Reading an antibody interface with a nucleotidyltransferase domain-containing protein

The starting design was an antibody Fv set against a nucleotidyltransferase domain-containing protein, possibly a single domain, from an Anaerolineales bacterium. All structures and outcomes here were computed, and none was measured.

Target sequence: MVAQPILDNIQRYIHALEQHGLSVSQVALFGSYASGQTNEWSDIDLIVISPSFDGSVSIEDVNLLWHTTLEVDNRIEPIACGQKQWQEDMVTPLLNVARREGIVIKPVAEPA

Starting design, numbered sequentially along each chain: VH: QVQLVQSGGGLVKPGGSLRLSCAASGFTLSSLHMSWIRQAPGKGLEWVSDIYSDESYTEYADFVKGRLTISRDNVKNSMYLHMNSLRVEDTAVYYCARLSHPRPVWGQGTLVTVSA VL: EIVMTQSPGTLSLSPGETATLSCRASQMYSFSPAAWYQQRRGQAPRLLIYGFTIRATDTPDRFRGSGSGTDFILTISRLEPEDFAVYYCQYKNLLPTTFGQGTKLEIK

Modelled complex:
């Protein structure tokens, strides 16, 4: 169960990424905030899933993810993942943990 | 004050056992990703083990698999490295750490010496 | 398994010079950013750079991270006496958290 202020920060993070030109399909929240056992030192662990990361992830892509945390919430610890990799990679332990124990969050539109 | 305070090291003979302790102060260890890292004298940093948020996933370096066990005690706000069948090459300073970015926390290190 | 290879093993320079330290990953990681740690004698490692290029709190401006492909560079301009230490690169991932073998920066 994820507290609403955390969900709001995640949505603001997704929106900021989209404003910088990244197409975000969804994010997977895992770790402390997905389990609900948190303190002020807990990271917001996110897998950022995008078709833009299919094939490869550049240093510029990773810089975008990390620099955008400074705009929104620096507890966010982002990991780039392609849409194809999220769908098909069943051997990478982090992805399996995130699918099993995490919470998938899809972008919501900003109110007009 | 956020810190990790380590204890439990010492001298042990080959084949022996030790339990290393790592107590958190100023933050709660439970549900955090935590690591053990070691450093042999004059050598580099070497990952040993991870424990994840709900303890359902632990991971070990190949050179320690089957001999070392990581665990966490939420009541004592501590984690442990249970070391068995120790070898001379396990001699190192052992660090517990939270390796998150941007805010890592490292313990002060605990020396383990394995010598006949 | 991902291997991190640092070069050079030892770099001998004088204060005021510029150090260039390299780290190469055996394959590209999409999951984890590169980070750089400094370890001074008798101390635990200290985070300098994360997210490839972001300076950690209290890291001086003279420390700069950069990279291309699987090659990651730490540049230290205008070396100060306290900068002579061992430097480790790190990739944090699922399998396992990986450190390079270190580069010792020593006074010439």
């Amino acid at each position: 169960m994820v507290a609403q202020p955390i969900l709001d920060n995640i949505q603001r993070y997704i929106h900021a990424l989209e404003q910088h030109g990244l197409s975000v399909s969804q994010v997977a929240l895992f770790g402390s905030y997905a389990s609900g056992q948190t303190n002020e030192w807990s990271d917001i662990d996110l897998i950022v899933i995008s078709p833009s990361f299919d094939g490869s992830v550049s240093i510029e892509d990773v810089n975008l993810l990390w620099h955008t945390t400074l705009e929104v919430d620096n507890r966010i610890e982002p990991i780039a993942c392609g849409q194809k990799q999220w769908q098909e990679d069943m051997v990478t332990p982090l992805l399996n943990v995130a699918r099993r124990e995490g919470i998938v969050i899809k972008p919501v539109a900003e109110p007009a | 004050q956020v810190q990790l305070v380590q204890s439990g090291g010492g001298l042990v003979k080959p084949g022996g056992s030790l339990r290393l302790s790592c107590a958190a102060s100023g933050f709660t260890l439970s549900s955090l990703h935590m690591s053990w890292i070691r450093q042999a004298p004059g050598k580099g940093l070497e990952w040993v083990s991870d424990i994840y948020s709900d303890e359902s996933y632990t991971e070990y370096a190949d050179f320690v698999k089957g001999r070392l066990t990581i665990s966490r005690d939420n009541v004592k706000n501590s984690m442990y490295l249970h070391m068995n069948s120790l070898r001379v090459e396990d001699t190192a300073v052992y660090y517990c750490a939270r390796l998150s970015h941007p805010r890592p926390v490292w313990g002060q290190g605990t020396l383990v010496t394995v010598s006949a | 398994e991902i291997v991190m290879t640092q070069s050079p093993g030892t770099l001998s320079l004088s204060p005021g010079e510029t150090a260039t330290l390299s780290c190469r990953a055996s394959q590209m990681y999409s999951f984890s950013p590169a980070a750089w740690y400094q370890q001074r004698r008798g101390q635990a490692p200290r985070l300098l750079i994360y997210g490839f290029t972001i300076r950690a709190t209290d890291t001086p401006d003279r420390f700069r991270g950069s990279g291309s492909g699987t090659d990651f560079i730490l540049t230290i301009s205008r070396l100060e006496p306290e900068d002579f230490a061992v430097y480790y690169c790190q990739y944090k991932n699922l399998l396992p958290t990986t450190f390079g073998q270190g580069t010792k920066l020593e006074i010439k």

Heavy-chain V2, F27, R98 and R103 gathered around target W41 in an exposed loop, and both arginines formed salt bridges with target D43. Light-chain CDR-L2 lay along the helix bearing target N63 and W66, while CDR-L3 reached target E77 and the region around target L94. Each new design was compared with the incumbent, the best so far.

1. Heavy-chain R98Y with light-chain S30Q and Y50L was predicted to bind far more weakly. In CDR-H3, R98 had bonded to target D43 and the W41 backbone. Light-chain S30 in CDR-L1 had touched target V57, and framework Y50 had rested against target W66. The variant could not be placed reliably, so no new contacts could be read and no single replacement blamed.

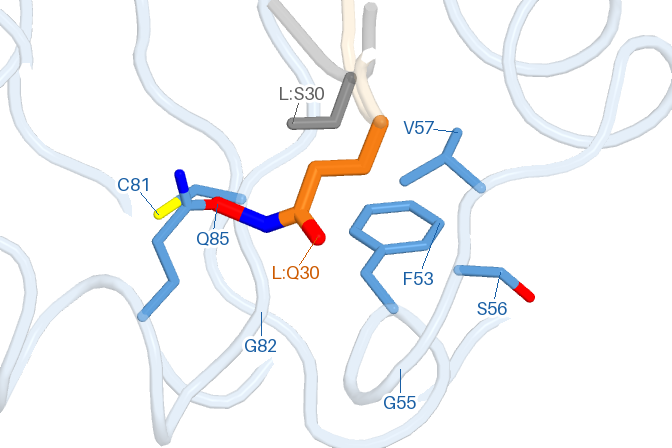
Light-chain S30Q near target V57 and Q85, with the old side chain gray, the new one orange and target residues blue. Each close-up shows one of several predicted models, with close polar atoms joined by dashes; the text counts only contacts that most of the models share.

2. Heavy-chain S100L, in CDR-H3, also underperformed badly in silico. The serine had hydrogen-bonded to target D43, and with leucine no dependable binding arrangement emerged. Putting a larger, nonpolar group beside a carboxylate probably cost both the bond and the fit.

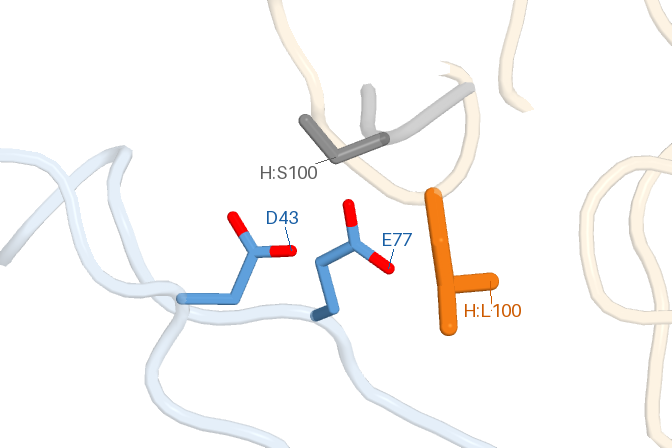
Heavy-chain S100L with target D43 and E77.

3. With light-chain N93G, in CDR-L3, predicted binding was greatly improved, and this design became the incumbent. The asparagine had held no consistent contact, and glycine only grazed target I79 and L94. Elsewhere, heavy-chain S30 gained a backbone hydrogen bond to target N39, and heavy-chain Y57 reached target L94. The benefit was probably indirect, with glycine's small size or flexibility letting the Fv settle differently.

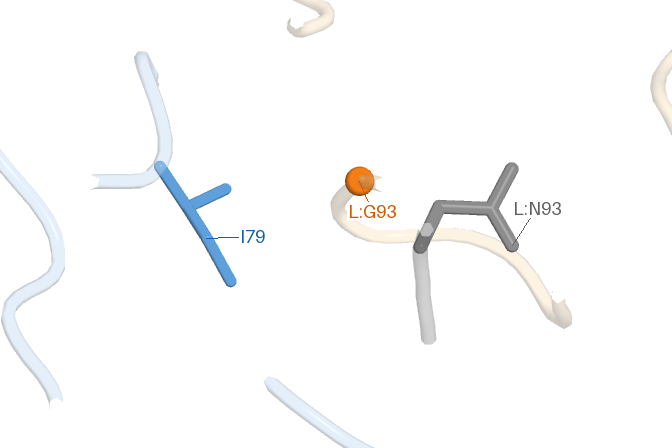
Light-chain N93G near target I79, with the old binder laid onto the new pose.

4. Light-chain S32T and P33S, in CDR-L1, were together superior by the score and were carried forward. S32 had only brushed the target, whereas T32 nestled against target W66 and I79, hydrogen-bonding through its backbone to W66 and also to the target A80 backbone. Threonine's methyl and hydroxyl plausibly suited this mixed surface. Position 33 moved from target V62 to W66, and light-chain M28 gained a backbone bond with target V57. Neither replacement was tested alone.

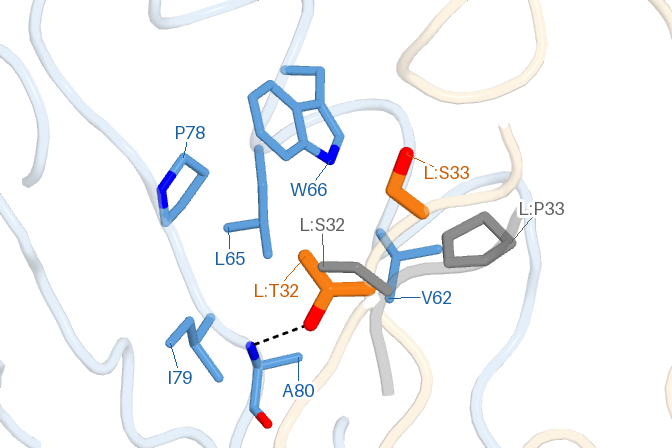
Light-chain S32T and P33S among target V62, W66, I79 and A80.

5. Heavy-chain S53N, in CDR-H2, left predicted binding essentially unchanged and was not kept. Asparagine retained serine's contact with target G31 and added a hydrogen bond to the target S32 backbone, while heavy-chain D54 no longer sat close to the like charge of target E101. These apparent gains brought no clear advantage.

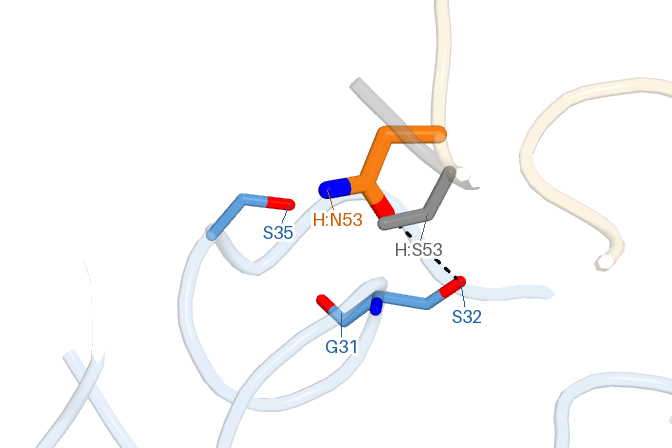
Heavy-chain S53N beside target G31, S32 and S35.

6. The design combining heavy-chain D54S and H101R with light-chain S30N was predicted to bind more tightly and became the incumbent. In CDR-H3, H101 had touched target W66 and bonded through its backbone to target E77. Arginine kept both contacts, adding a salt bridge with E77 and hydrogen bonds to target T69 and the N74 and I76 backbones, as its long, charged side chain allowed. D54S removed a CDR-H2 negative charge near target E101, and light-chain N30 preserved the bond serine by then made to target Q85. The arginine looked influential, but its share was not isolated.

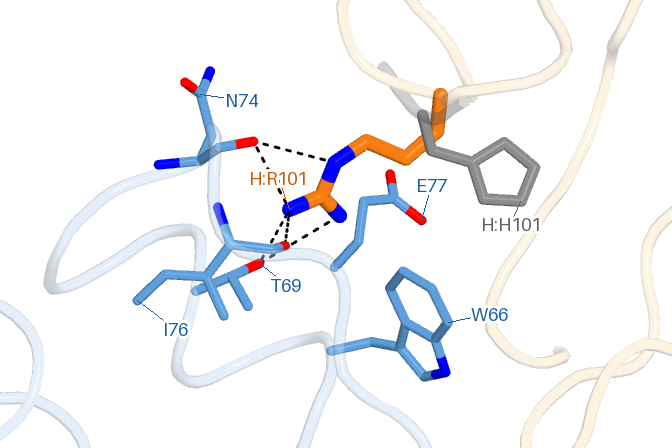
Heavy-chain H101R with target W66, T69, N74, I76 and E77.

7. Heavy-chain T28I and S54E with light-chain I54N were inferior by the score. In CDR-H1, position 28 lost its backbone bond to target N39, and heavy-chain S30 and S31 lost bonds to the target too. Heavy-chain E54 made a backbone bond to target E101 but restored a negative charge nearby. In CDR-L2, light-chain N54 traded isoleucine's packing against target W66, H67 and L70 for hydrogen bonds to target N63 and H67. Any of these changes could have contributed.

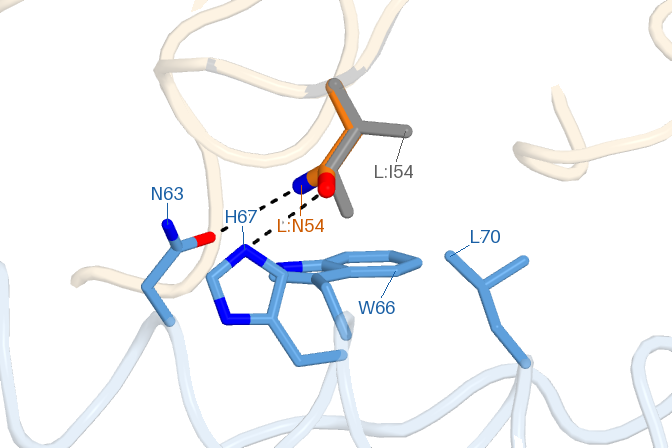
Light-chain I54N against target N63, W66, H67 and L70.

8. For heavy-chain S53T, predicted binding stayed about level, and the incumbent stood. Threonine remained against target G31 and S32 but lacked the bond to the S32 backbone that serine made in the incumbent. Taken with the asparagine result, this suggested that the bond mattered little.

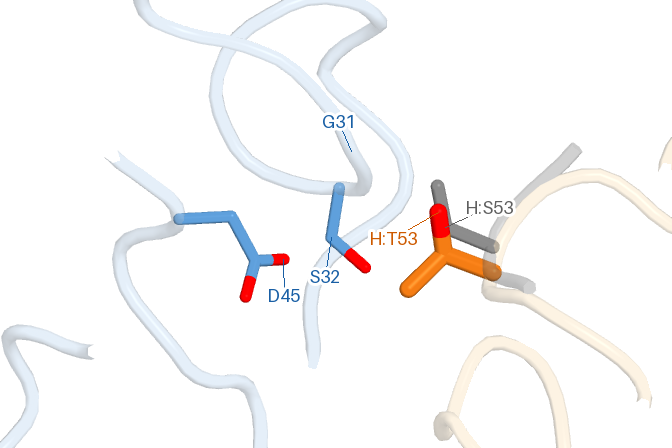
Heavy-chain S53T near target G31, S32 and D45.

9. Heavy-chain R98N underperformed the incumbent in silico. Arginine had lain against target W41, bonded to its backbone and paired with target D43, whereas the shorter, neutral asparagine held no lasting contact. Heavy-chain R101 picked up a salt bridge to D43, but CDR-H1 lost backbone bonds to target N39 and S32. Reach and positive charge both seemed useful here, consistent with design 1.

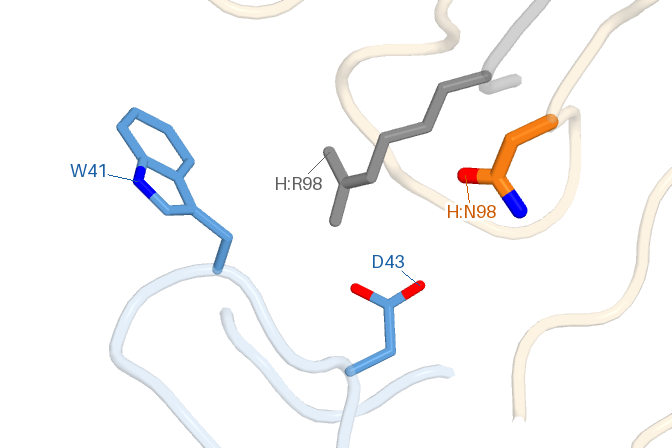
Heavy-chain R98N with target W41 and D43.

10. Light-chain G51Y, in CDR-L2, sharply reduced predicted binding. Glycine had only skimmed target N63 and W66, and tyrosine pressed against W66. Across the interface, heavy-chain V2 lost target W41 and CDR-H1 lost backbone bonds, although other heavy-chain hydrogen bonds formed. The ring had probably pushed the Fv out of position.

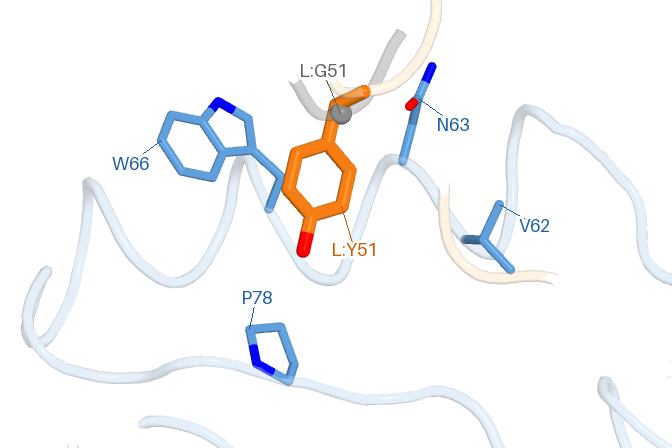
Light-chain G51Y near target V62, N63, W66 and P78.

11. Light-chain G51H was likewise far inferior by the score. Histidine also turned glycine's faint contact into packing against target W66, while heavy-chain V2 and R98 lost their hold on target W41. Both rings thus gained contact locally and lost it at a distance, suggesting too little room or a backbone shape that needed glycine.

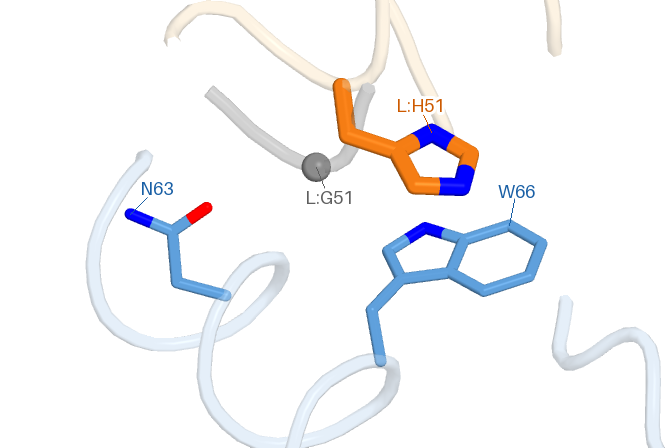
Light-chain G51H beside target N63 and W66.

12. Heavy-chain R101N and R103I, in CDR-H3, gave a design predicted to bind more weakly. N101 merely grazed target D43 and E77, giving up arginine's salt bridge and hydrogen-bond network. I103 still touched target W41 but could not replace arginine's bond to the target E40 backbone. Heavy-chain S100 also lost its bond to target D43. Removing positive charge from this acidic region was a likely cause, though the replacements were not separated.

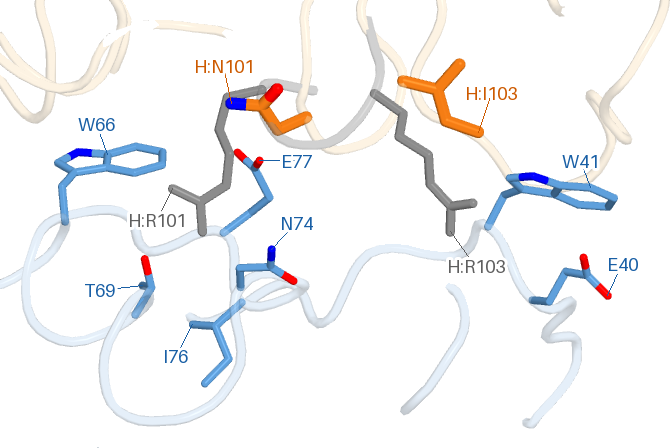
Heavy-chain R101N and R103I with target E40, W41, T69 and E77.

13. Predicted binding was reduced by heavy-chain Y52F with S53K, both in CDR-H2. F52 sat more firmly against target L94 than tyrosine had. K53 kept target G31 but exchanged its contact and bond with target S32 for contact with S35, and heavy-chain S30 lost its bond to target N39. Lysine may have been too long for a site that accepted smaller polar residues, but the lost tyrosine hydroxyl could also have mattered.

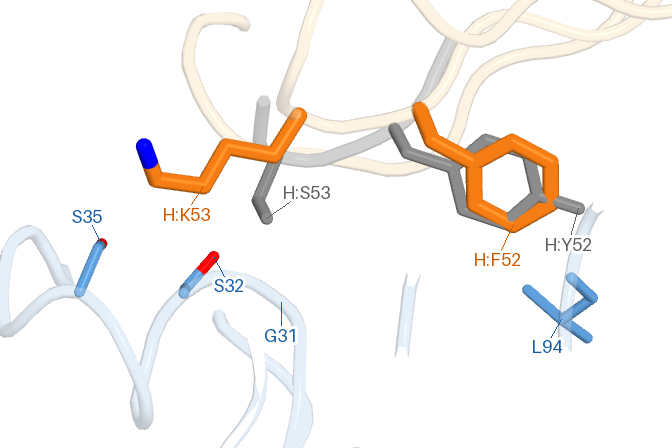
Heavy-chain S53K and Y52F near target G31, S32, S35 and L94.

14. Light-chain L94V, in CDR-L3, was inferior by the score. The incumbent's leucine had fitted against target I79, C81 and L95, while valine touched target I79 and T92. Although still hydrophobic, it was apparently too short to cover the same patch.

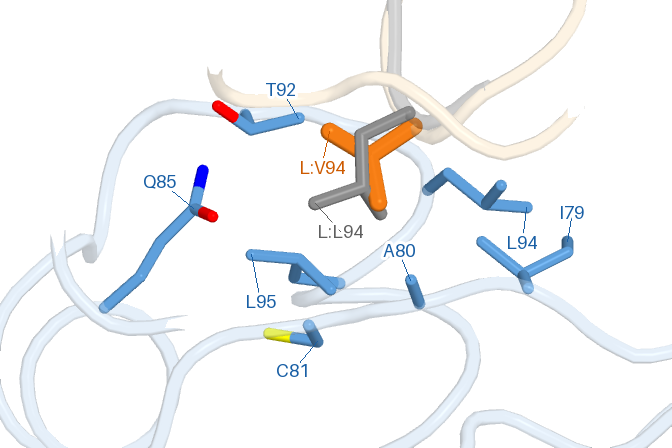
Light-chain L94V among target I79, C81, T92 and L95.

15. Heavy-chain S30L with light-chain L94S underperformed in silico. In CDR-H1, L30 kept serine's backbone bond to target N39, which required no particular side chain. Light-chain S94 made only glancing contacts where leucine had been well seated, including target I79 and L95. Lost hydrophobic packing fitted the valine result, though a cost from S30L could not be excluded.

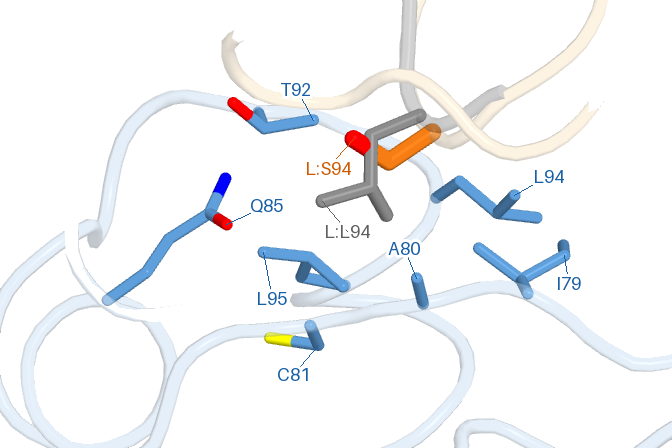
Light-chain L94S near target I79, C81, Q85 and L95.

Design 6 was the best overall, carrying heavy-chain D54S and H101R and light-chain S30N, S32T, P33S and N93G. It was predicted to bind far more tightly than the starting design, and its interface was modelled with confidence.

Final design: VH: QVQLVQSGGGLVKPGGSLRLSCAASGFTLSSLHMSWIRQAPGKGLEWVSDIYSSESYTEYADFVKGRLTISRDNVKNSMYLHMNSLRVEDTAVYYCARLSRPRPVWGQGTLVTVSA VL: EIVMTQSPGTLSLSPGETATLSCRASQMYNFTSAAWYQQRRGQAPRLLIYGFTIRATDTPDRFRGSGSGTDFILTISRLEPEDFAVYYCQYKGLLPTTFGQGTKLEIK

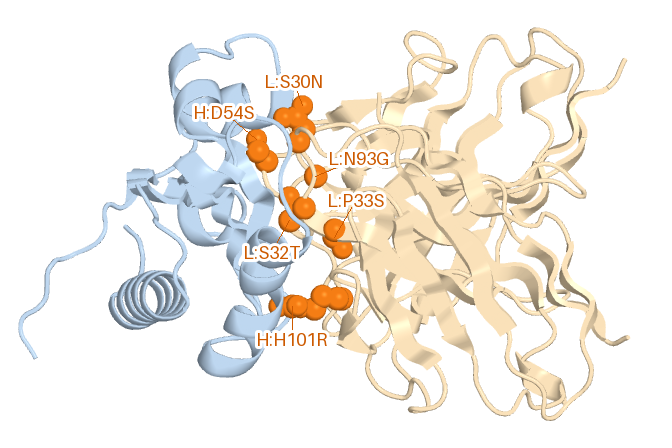
The whole final complex, with the target pale blue, the binder pale orange and side chains differing from the start shown as orange spheres.

For this target, the predictions favored a positive, hydrogen-bonding CDR-H3: heavy-chain R98 and a small polar S100 at target W41 and D43, R101 at target E77, and probably R103 beside target E40. They favored a full-length hydrophobic leucine at light-chain 94 against target I79, C81 and L95, and glycine at light-chain 51 and 93. Evidence from combined replacements also supported light-chain T32, S33 and I54 around target W66, and a neutral heavy-chain 54 near target E101. Heavy-chain 53 accepted serine, threonine or asparagine. The predictions argued against rings at light-chain 51, nonpolar bulk at heavy-chain 100, shorter residues at heavy-chain 98 or light-chain 94, and local gains that came with a weaker heavy-chain grip on the target's N39 to D43 loop.